Side-chain swaps in a nanobody modelled against ferrous iron transport protein A

The binder, a 123-residue nanobody, covered a surface of ferrous iron transport protein A from Planctomycetota made of an exposed strand, the loop before it, a short helix and a neighbouring hydrophobic patch. Structures and outcomes alike were computed by structure prediction, so every effect on binding is an informed guess and none was measured.

Target sequence: MHRRPPPALIDHVHGDKLIALDRVPPGQSVQIARLVGCPEHVRRLEEMGLRPGVVVHVVRHGRPCIVRSGSSRLCFRCSDLLGVLVHNCPVANE

Starting nanobody: QVQLQESGGGLVQAGGSLRLSCTASGRTSSIISMGWFRQAPGKEREFVATVLFIGGITDYADSVKGRFTISRDNAKNTVYLQMNSLKPEDTAVYYCAADRFGFSRLSDDYDYWGQGTQVTVSS

Numbering is sequential along each chain, not by an antibody scheme. At the start, the binder's CDR3 paired backbone to backbone with target Leu18 and Ala20 and reached Lys17 and Arg23. CDR1 also met Arg23, while CDR2 lay over target Val36, Leu82, Gly83 and Leu85. A script made each candidate from the best design so far. Swapped residues always belong to the binder, and the residues they touched to the target.

(1) I54Y+D108P+D109Q. Ile54 had rested on target Val36, Leu82 and Gly83, and Asp108 had grazed His12. Asp109 had lain against Val13 and Lys17, hydrogen-bonding to His14 and Lys17. This variant was predicted to bind more weakly than the starting design. It could not be placed reliably on the target. Tyrosine may have crowded the hydrophobic patch, or proline may have distorted CDR3.

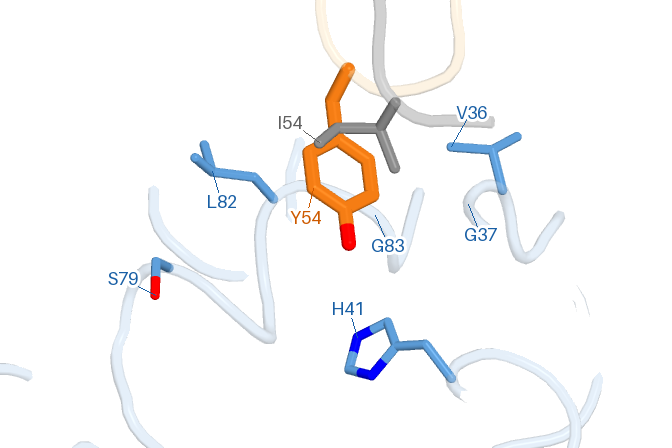
I54Y near target Val36, Leu82 and Gly83, with the old side chain in gray, the new one in orange and target residues in blue. Only one of the repeated predictions is pictured each time, with dashes for its possible hydrogen bonds; the description keeps to bonds found in a majority of the models.

(2) G102V+D109Q. Gly102 had skimmed the target from Lys17 to Ala20, and Asp109 had touched Val13, His14 and Lys17. Modelled binding was greatly diminished, and no dependable complex emerged. Gly102 sat between the residues that paired with the target strand, where a branched side chain plausibly had no room.

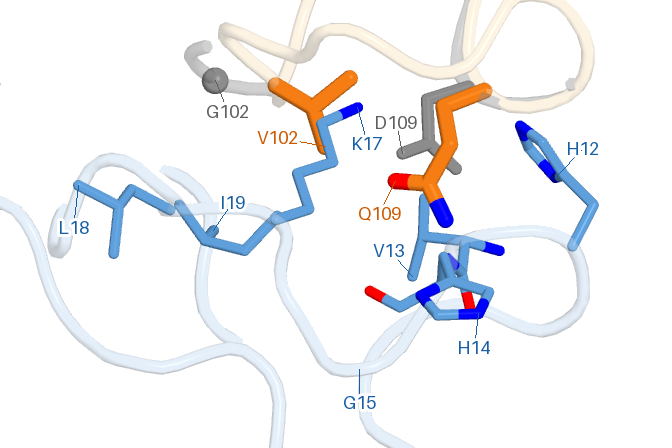
G102V and D109Q, laid onto the earlier pose, near target His14 and Lys17 to Ile19.

(3) G55N+F103W+S104D+L106Q. Gly55 had brushed target Gly37, Phe103 had paired with the Leu18 backbone, and Ser104 and Leu106 had leaned on Lys17 and His14, respectively. The likely result was a large loss in affinity. The binder's position became uncertain. A bulky indole beside the strand pairing was one possible cause among the four swaps.

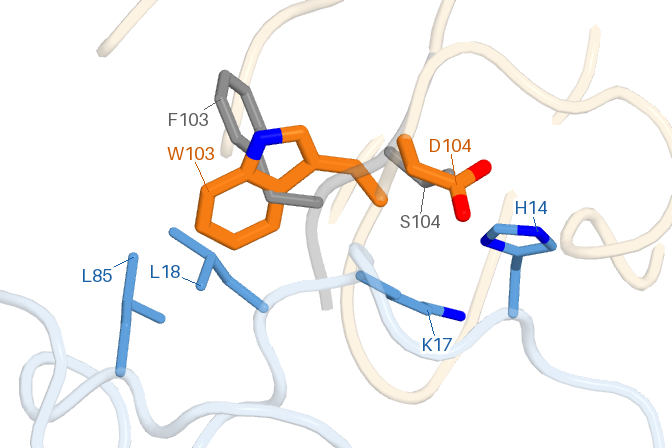
F103W and S104D, laid onto the earlier pose, near target Lys17, Leu18 and Leu85.

(4) I57V+F101T. Ile57 had touched target Val36. Phe101 had lain against Ile10 and Arg23 and paired with the Ala20 backbone. The swaps were expected to strengthen the complex, and both were carried forward. Val57 still reached Val36. Thr101 gave up Ile10 but kept the other contacts and added a hydrogen bond to Lys17. A small hydroxyl-bearing residue may have suited this charged neighbourhood better than a ring, although its effect was not separated from that of I57V.

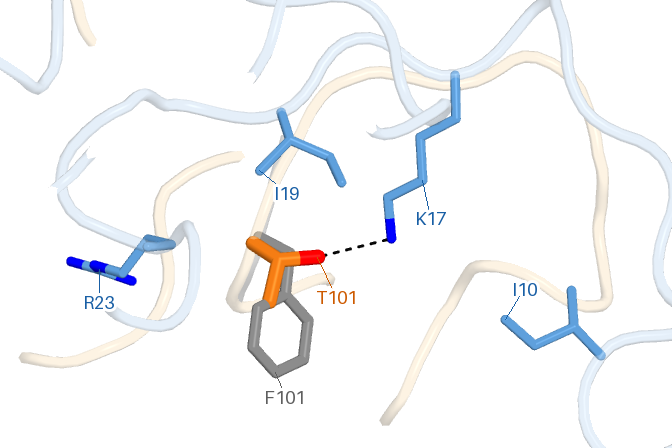
F101T among target Ile10, Lys17, Ile19 and Arg23.

(5) L52T+V57Y+T101Y+D109Q. Leu52 had covered target Leu85, and Val57 had covered Val36. Thr101 had engaged Lys17, Ala20 and Arg23, and Asp109 had met Lys17. This variant was predicted to bind far more weakly than the best design so far. Tyr57 gained a hydrogen bond to Arg34, Gln109 bonded to Arg4 and Lys17, and binder Ile32 settled against Ala20 and Arg23. However, Thr52 scarcely reached Leu85, and Tyr101 kept Ala20 but traded Lys17 and Arg23 for Pro7. The new contacts apparently did not repay those losses.

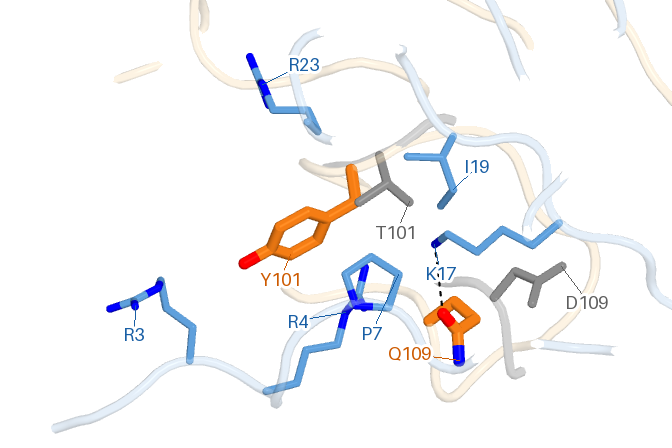
T101Y and D109Q near target Arg4, Pro7, Lys17 and Arg23.

(6) S30Y+L52F+R100G+F103G. The backbones of Ser30 and Arg100 had hydrogen-bonded to target Arg23, Leu52 had touched Leu85, and Phe103 had paired with Leu18. Computed binding fell sharply, with no trustworthy placement. Glycine can still make backbone bonds, but two more glycines may have left CDR3 too flexible to hold them.

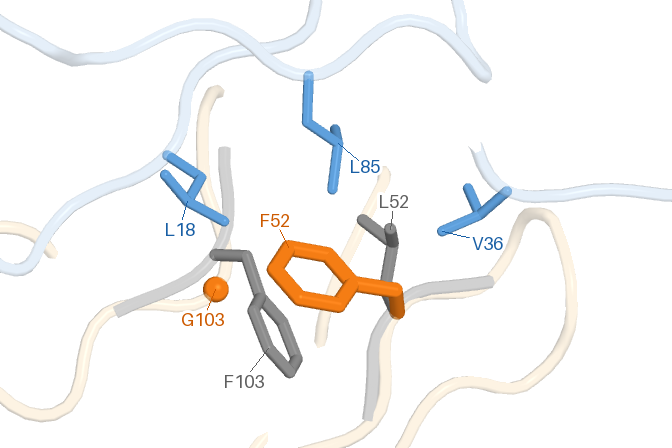
L52F and F103G, laid onto the earlier pose, near target Leu18, Val36 and Leu85.

(7) I54H+R100Q. Ile54 had rested on target Leu82 and Gly83, and the Arg100 backbone had bonded to Arg23. A loss in affinity was the probable outcome. His54 kept its partners and added Val36, and Gln100 retained the backbone bond, but binder Thr101 lost its contact with Arg23. A ring at position 54 may have nudged the binder aside, though the contacts did not settle the cause.

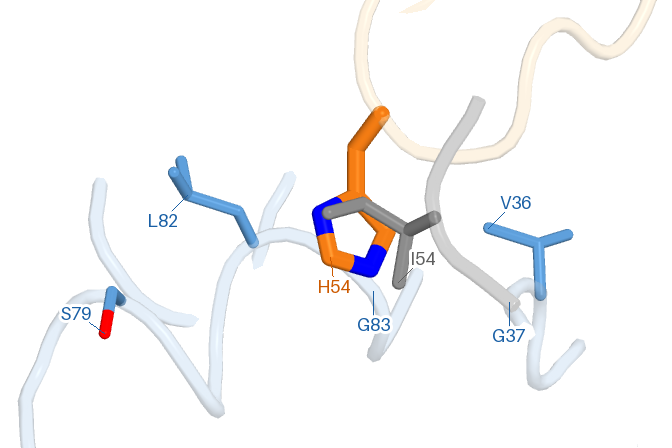
I54H near target Val36, Leu82 and Gly83.

(8) S30N+D99Y+S104G+D109S. Ser30 had bonded to target Arg23. Asp99 had formed a salt bridge with Lys17, which Ser104 and Asp109 also touched. These swaps were expected to weaken the complex greatly. No reliable arrangement was found. Removing both carboxylates near the lysine probably left its positive charge poorly compensated.

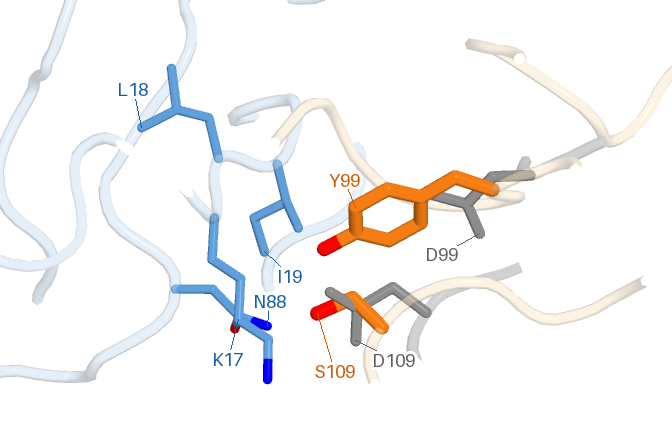
D99Y and D109S near target Lys17, Leu18 and Ile19.

(9) L52R+T101I+F103A+S104N. Leu52 had covered target Leu85, while Thr101, Phe103 and Ser104 had together engaged Lys17, Leu18, Ala20 and Arg23. Much weaker binding was predicted, and the docking was uncertain. Isoleucine lacked the hydroxyl that had presumably bonded to Lys17, and arginine brought a charge to a hydrophobic site.

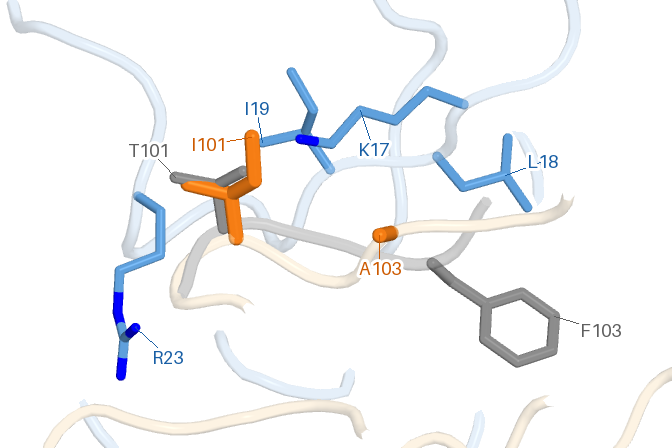
T101I and F103A, laid onto the earlier pose, near target Lys17, Leu18 and Arg23.

(10) L52T+R100T+G102Q+S104N. Leu52 had touched target Leu85, Arg100 had bonded to Arg23, Gly102 had skimmed the strand, and Ser104 had met Lys17. Modelled binding was strongly diminished. The model found no convincing complex, perhaps because glutamine obstructed the close approach that glycine had allowed.

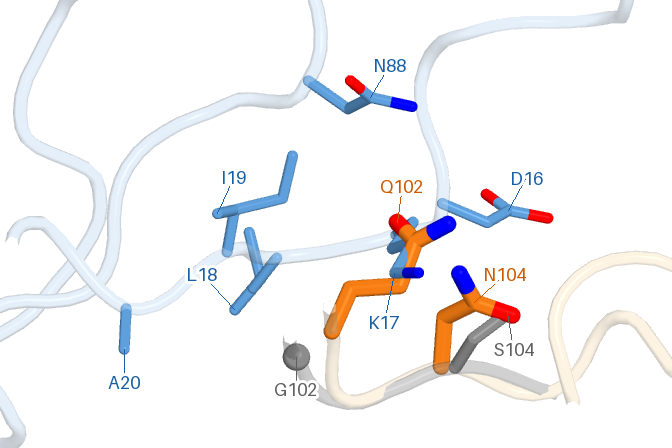
G102Q and S104N, laid onto the earlier pose, beside target Asp16 to Ala20.

(11) I54Y+G55L+F103R+D109K. Ile54 and Gly55 had faced target Leu82, Gly83 and Gly37. Phe103 had paired with Leu18, and Asp109 had met Lys17. The forecast was a large loss in affinity, with the binding geometry unresolved. New positive charges near Lys17 could have repelled it, and the enlarged CDR2 tip may not have fitted.

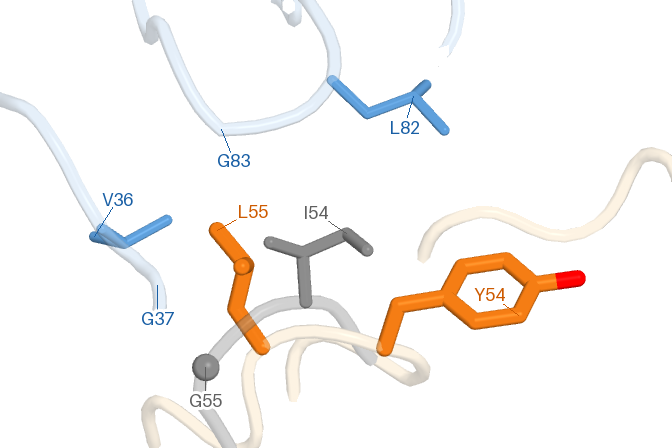
I54Y and G55L, laid onto the earlier pose, near target Val36, Gly37, Leu82 and Gly83.

(12) S30Y+I54V+V57I+G102R. Ser30 had bonded to target Arg23, Ile54 had touched Leu82 and Gly83, Val57 had touched Val36, and Gly102 had lain along the strand. The complex was expected to be much weaker and could not be modelled with confidence. The CDR2 swaps were conservative, so suspicion fell on the large residues at positions 30 and 102.

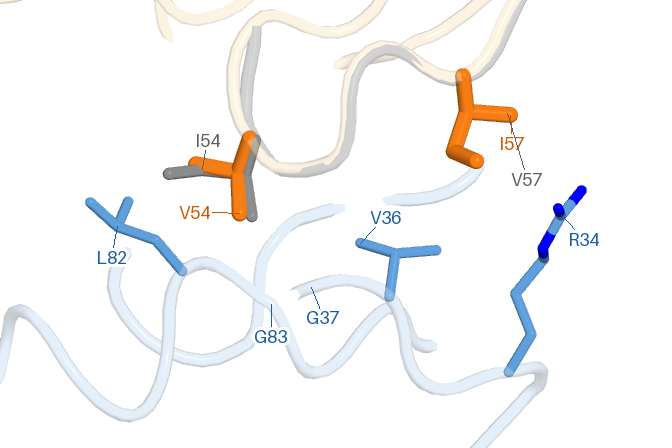
I54V and V57I, laid onto the earlier pose, near target Arg34, Val36 and Leu82.

(13) I32L+F103I+L106R+S107A. Ile32 had only grazed target Ala20, Arg23 and Leu82, and Phe103 had paired with Leu18. Leu106 and Ser107 had no lasting contact in the best design so far. This variant was predicted to bind more strongly, and all four swaps were kept. Leu32 sat firmly against Arg23 and Leu82, Ile103 preserved the backbone pairing, Arg106 reached Gly15, and Ala107 stayed clear. Leucine may have filled its site better, and β-branched isoleucine favors an extended backbone, but no swap could be credited alone.

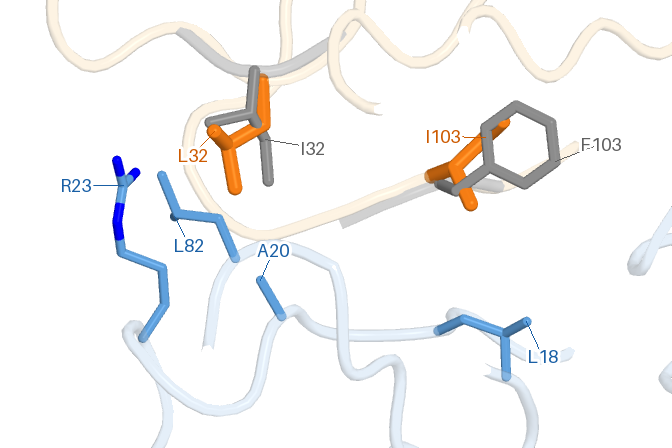
I32L and F103I near target Leu18, Ala20, Arg23 and Leu82, with the earlier binder laid onto this candidate's pose.

(14) M34V+D108G. Neither Met34 nor Asp108 had been in steady contact with the target. Computed binding was essentially unaffected, and the swaps were not retained. Val34 and Gly108 also stayed off the target, which probably explained the tolerance.

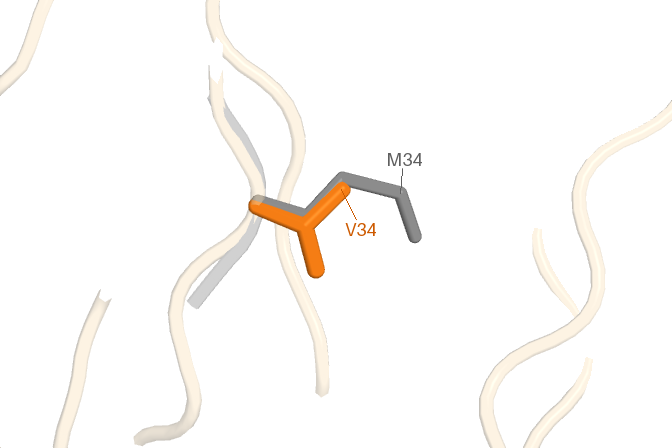
M34V, with no target residue close enough to be drawn.

(15) S30V+L32M+G102S+I103W. Ser30 had bonded to target Arg23, Leu32 had rested on Arg23 and Leu82, and Gly102 and Ile103 had followed the strand. A large drop in affinity was likely, and no placement was credible. Even serine may have been too big at position 102, although the neighbouring tryptophan could equally have disturbed the pairing.

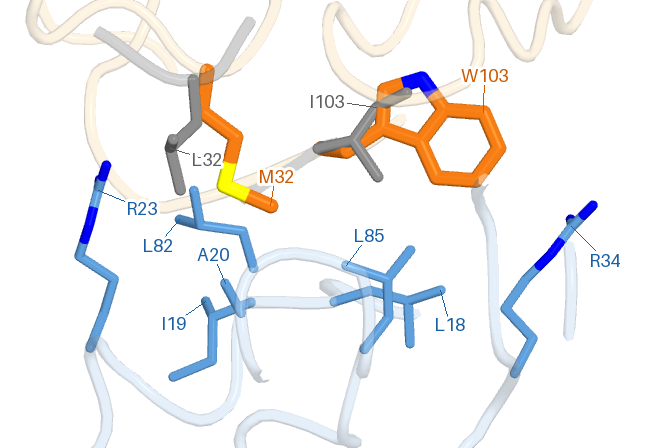
L32M and I103W near target Leu18, Ala20, Arg23 and Leu82.

(16) L32V+G102I+S104P. Leu32 had touched target Arg23 and Leu82, Gly102 had brushed the strand, and Ser104 had leaned on Lys17. The swaps were expected to weaken the complex severely. The binder's orientation was left in doubt. Isoleucine and proline plausibly disrupted the strand pairing from both sides of binder Ile103.

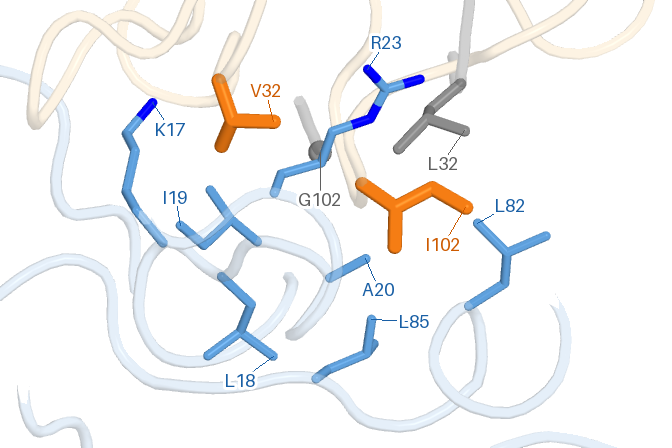
L32V and G102I near target Lys17 to Ala20, Arg23 and Leu82.

(17) I54T+R100T+D108G. Ile54 had touched target Leu82, the Arg100 backbone had bonded to Arg23, and Asp108 had stood clear. Stronger binding was predicted, and the three swaps were carried forward. Thr54 reached both Val36 and Leu82, Thr100 kept the backbone bond, and Gly108 remained off the target. A compact residue may have fitted the patch better, and removing an arginine may have eased repulsion from Arg23. That change was no guarantee, since it also featured in candidates 6, 7 and 10. D108G, part of the neutral candidate 14, probably contributed little.

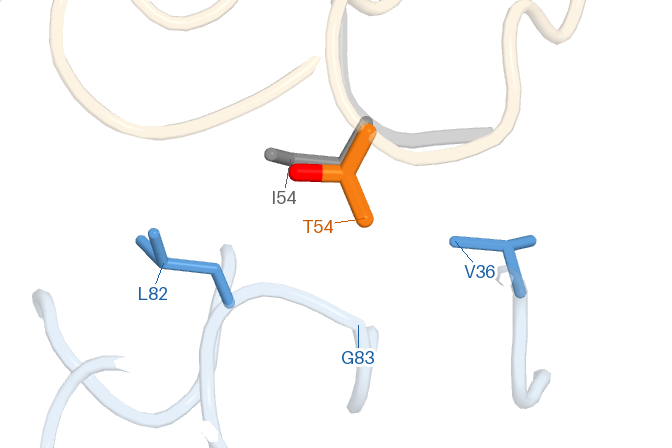
I54T near target Val36, Leu82 and Gly83.

(18) L32Y+G102R. Leu32 had rested on target Arg23 and Leu82, and Gly102 had skimmed Lys17 to Ala20. Modelled binding was greatly reduced, leaving no well-defined complex. Arginine would have brought bulk and positive charge close to Lys17, and tyrosine may have overfilled the leucine's site.

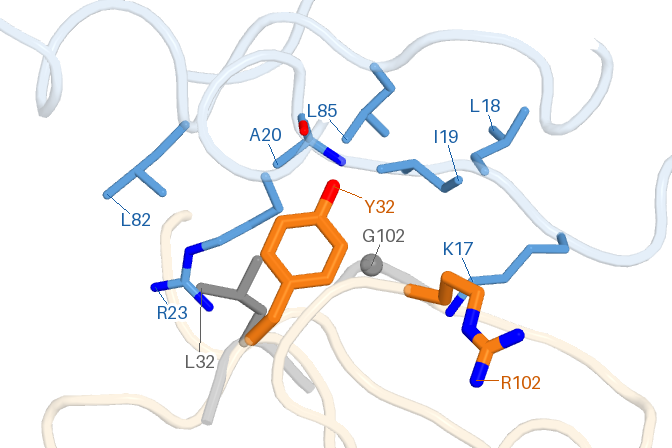
L32Y and G102R, laid onto the earlier pose, near target Lys17 to Ala20, Arg23 and Leu82.

(19) L32W+T101W. Leu32 had touched target Arg23 and Leu82, while Thr101 had bonded to Lys17 and Ala20 and lain against Arg23. The probable result was a large loss in affinity. No dependable placement remained. Two indoles likely crowded the space around Arg23, and the threonine hydroxyl was gone.

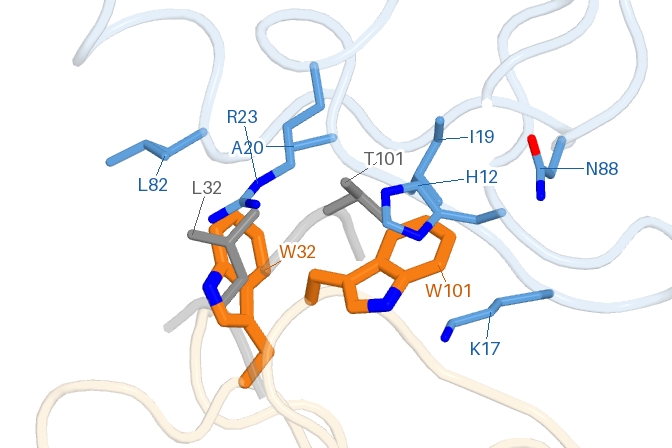
L32W and T101W near target Lys17, Ala20, Arg23 and Leu82.

The best design overall was candidate 17, carrying I32L+I54T+I57V+R100T+F101T+F103I+L106R+S107A+D108G. It was predicted to bind far better than the starting nanobody, with moderate confidence in the modelled interface.

Final nanobody: QVQLQESGGGLVQAGGSLRLSCTASGRTSSILSMGWFRQAPGKEREFVATVLFTGGVTDYADSVKGRFTISRDNAKNTVYLQMNSLKPEDTAVYYCAADTTGISRRAGDYDYWGQGTQVTVSS

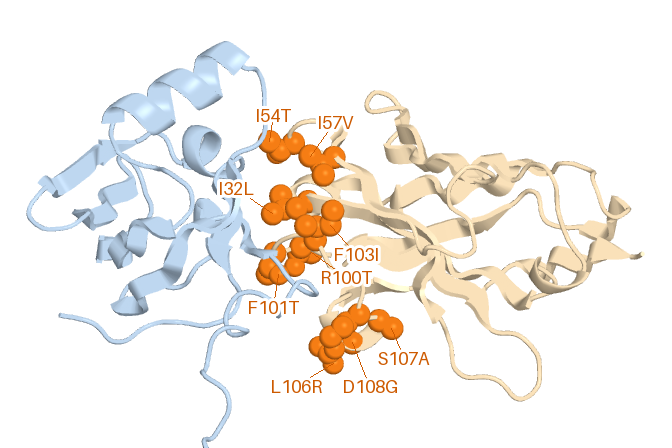
The final complex, with the target in pale blue, the binder in pale orange and the side chains that differ from the start as orange spheres.

The predictions favored a CDR3 lying close along the target's exposed strand, with the backbones of binder Thr101, Ile103 and Arg105 paired to target Ala20, Leu18 and Asp16. This went with a small hydroxyl residue at position 101, glycine at 102 and isoleucine at 103. Target Lys17 was best met by acidic and small polar residues: Asp99 for the salt bridge, with Thr101, Ser104 and Asp109 around it. Binder Ser104 and Arg106 also engaged target Asp16.

Target Arg23 took hydrogen bonds from the backbones of binder Ser30 and Thr100, while Leu32 bridged it to target Leu82. On the hydrophobic patch, the models favored modest, non-aromatic side chains, with binder Leu52 on Leu85, Thr54 on Val36 and Leu82, and Val57 on Val36.

The predictions argued against any side chain at binder position 102, against rings at 32, 54 and 101, against tryptophan at 103, and against removing the acids near target Lys17. Because every candidate combined several swaps, these preferences were inferred from patterns, and none was established for a single position.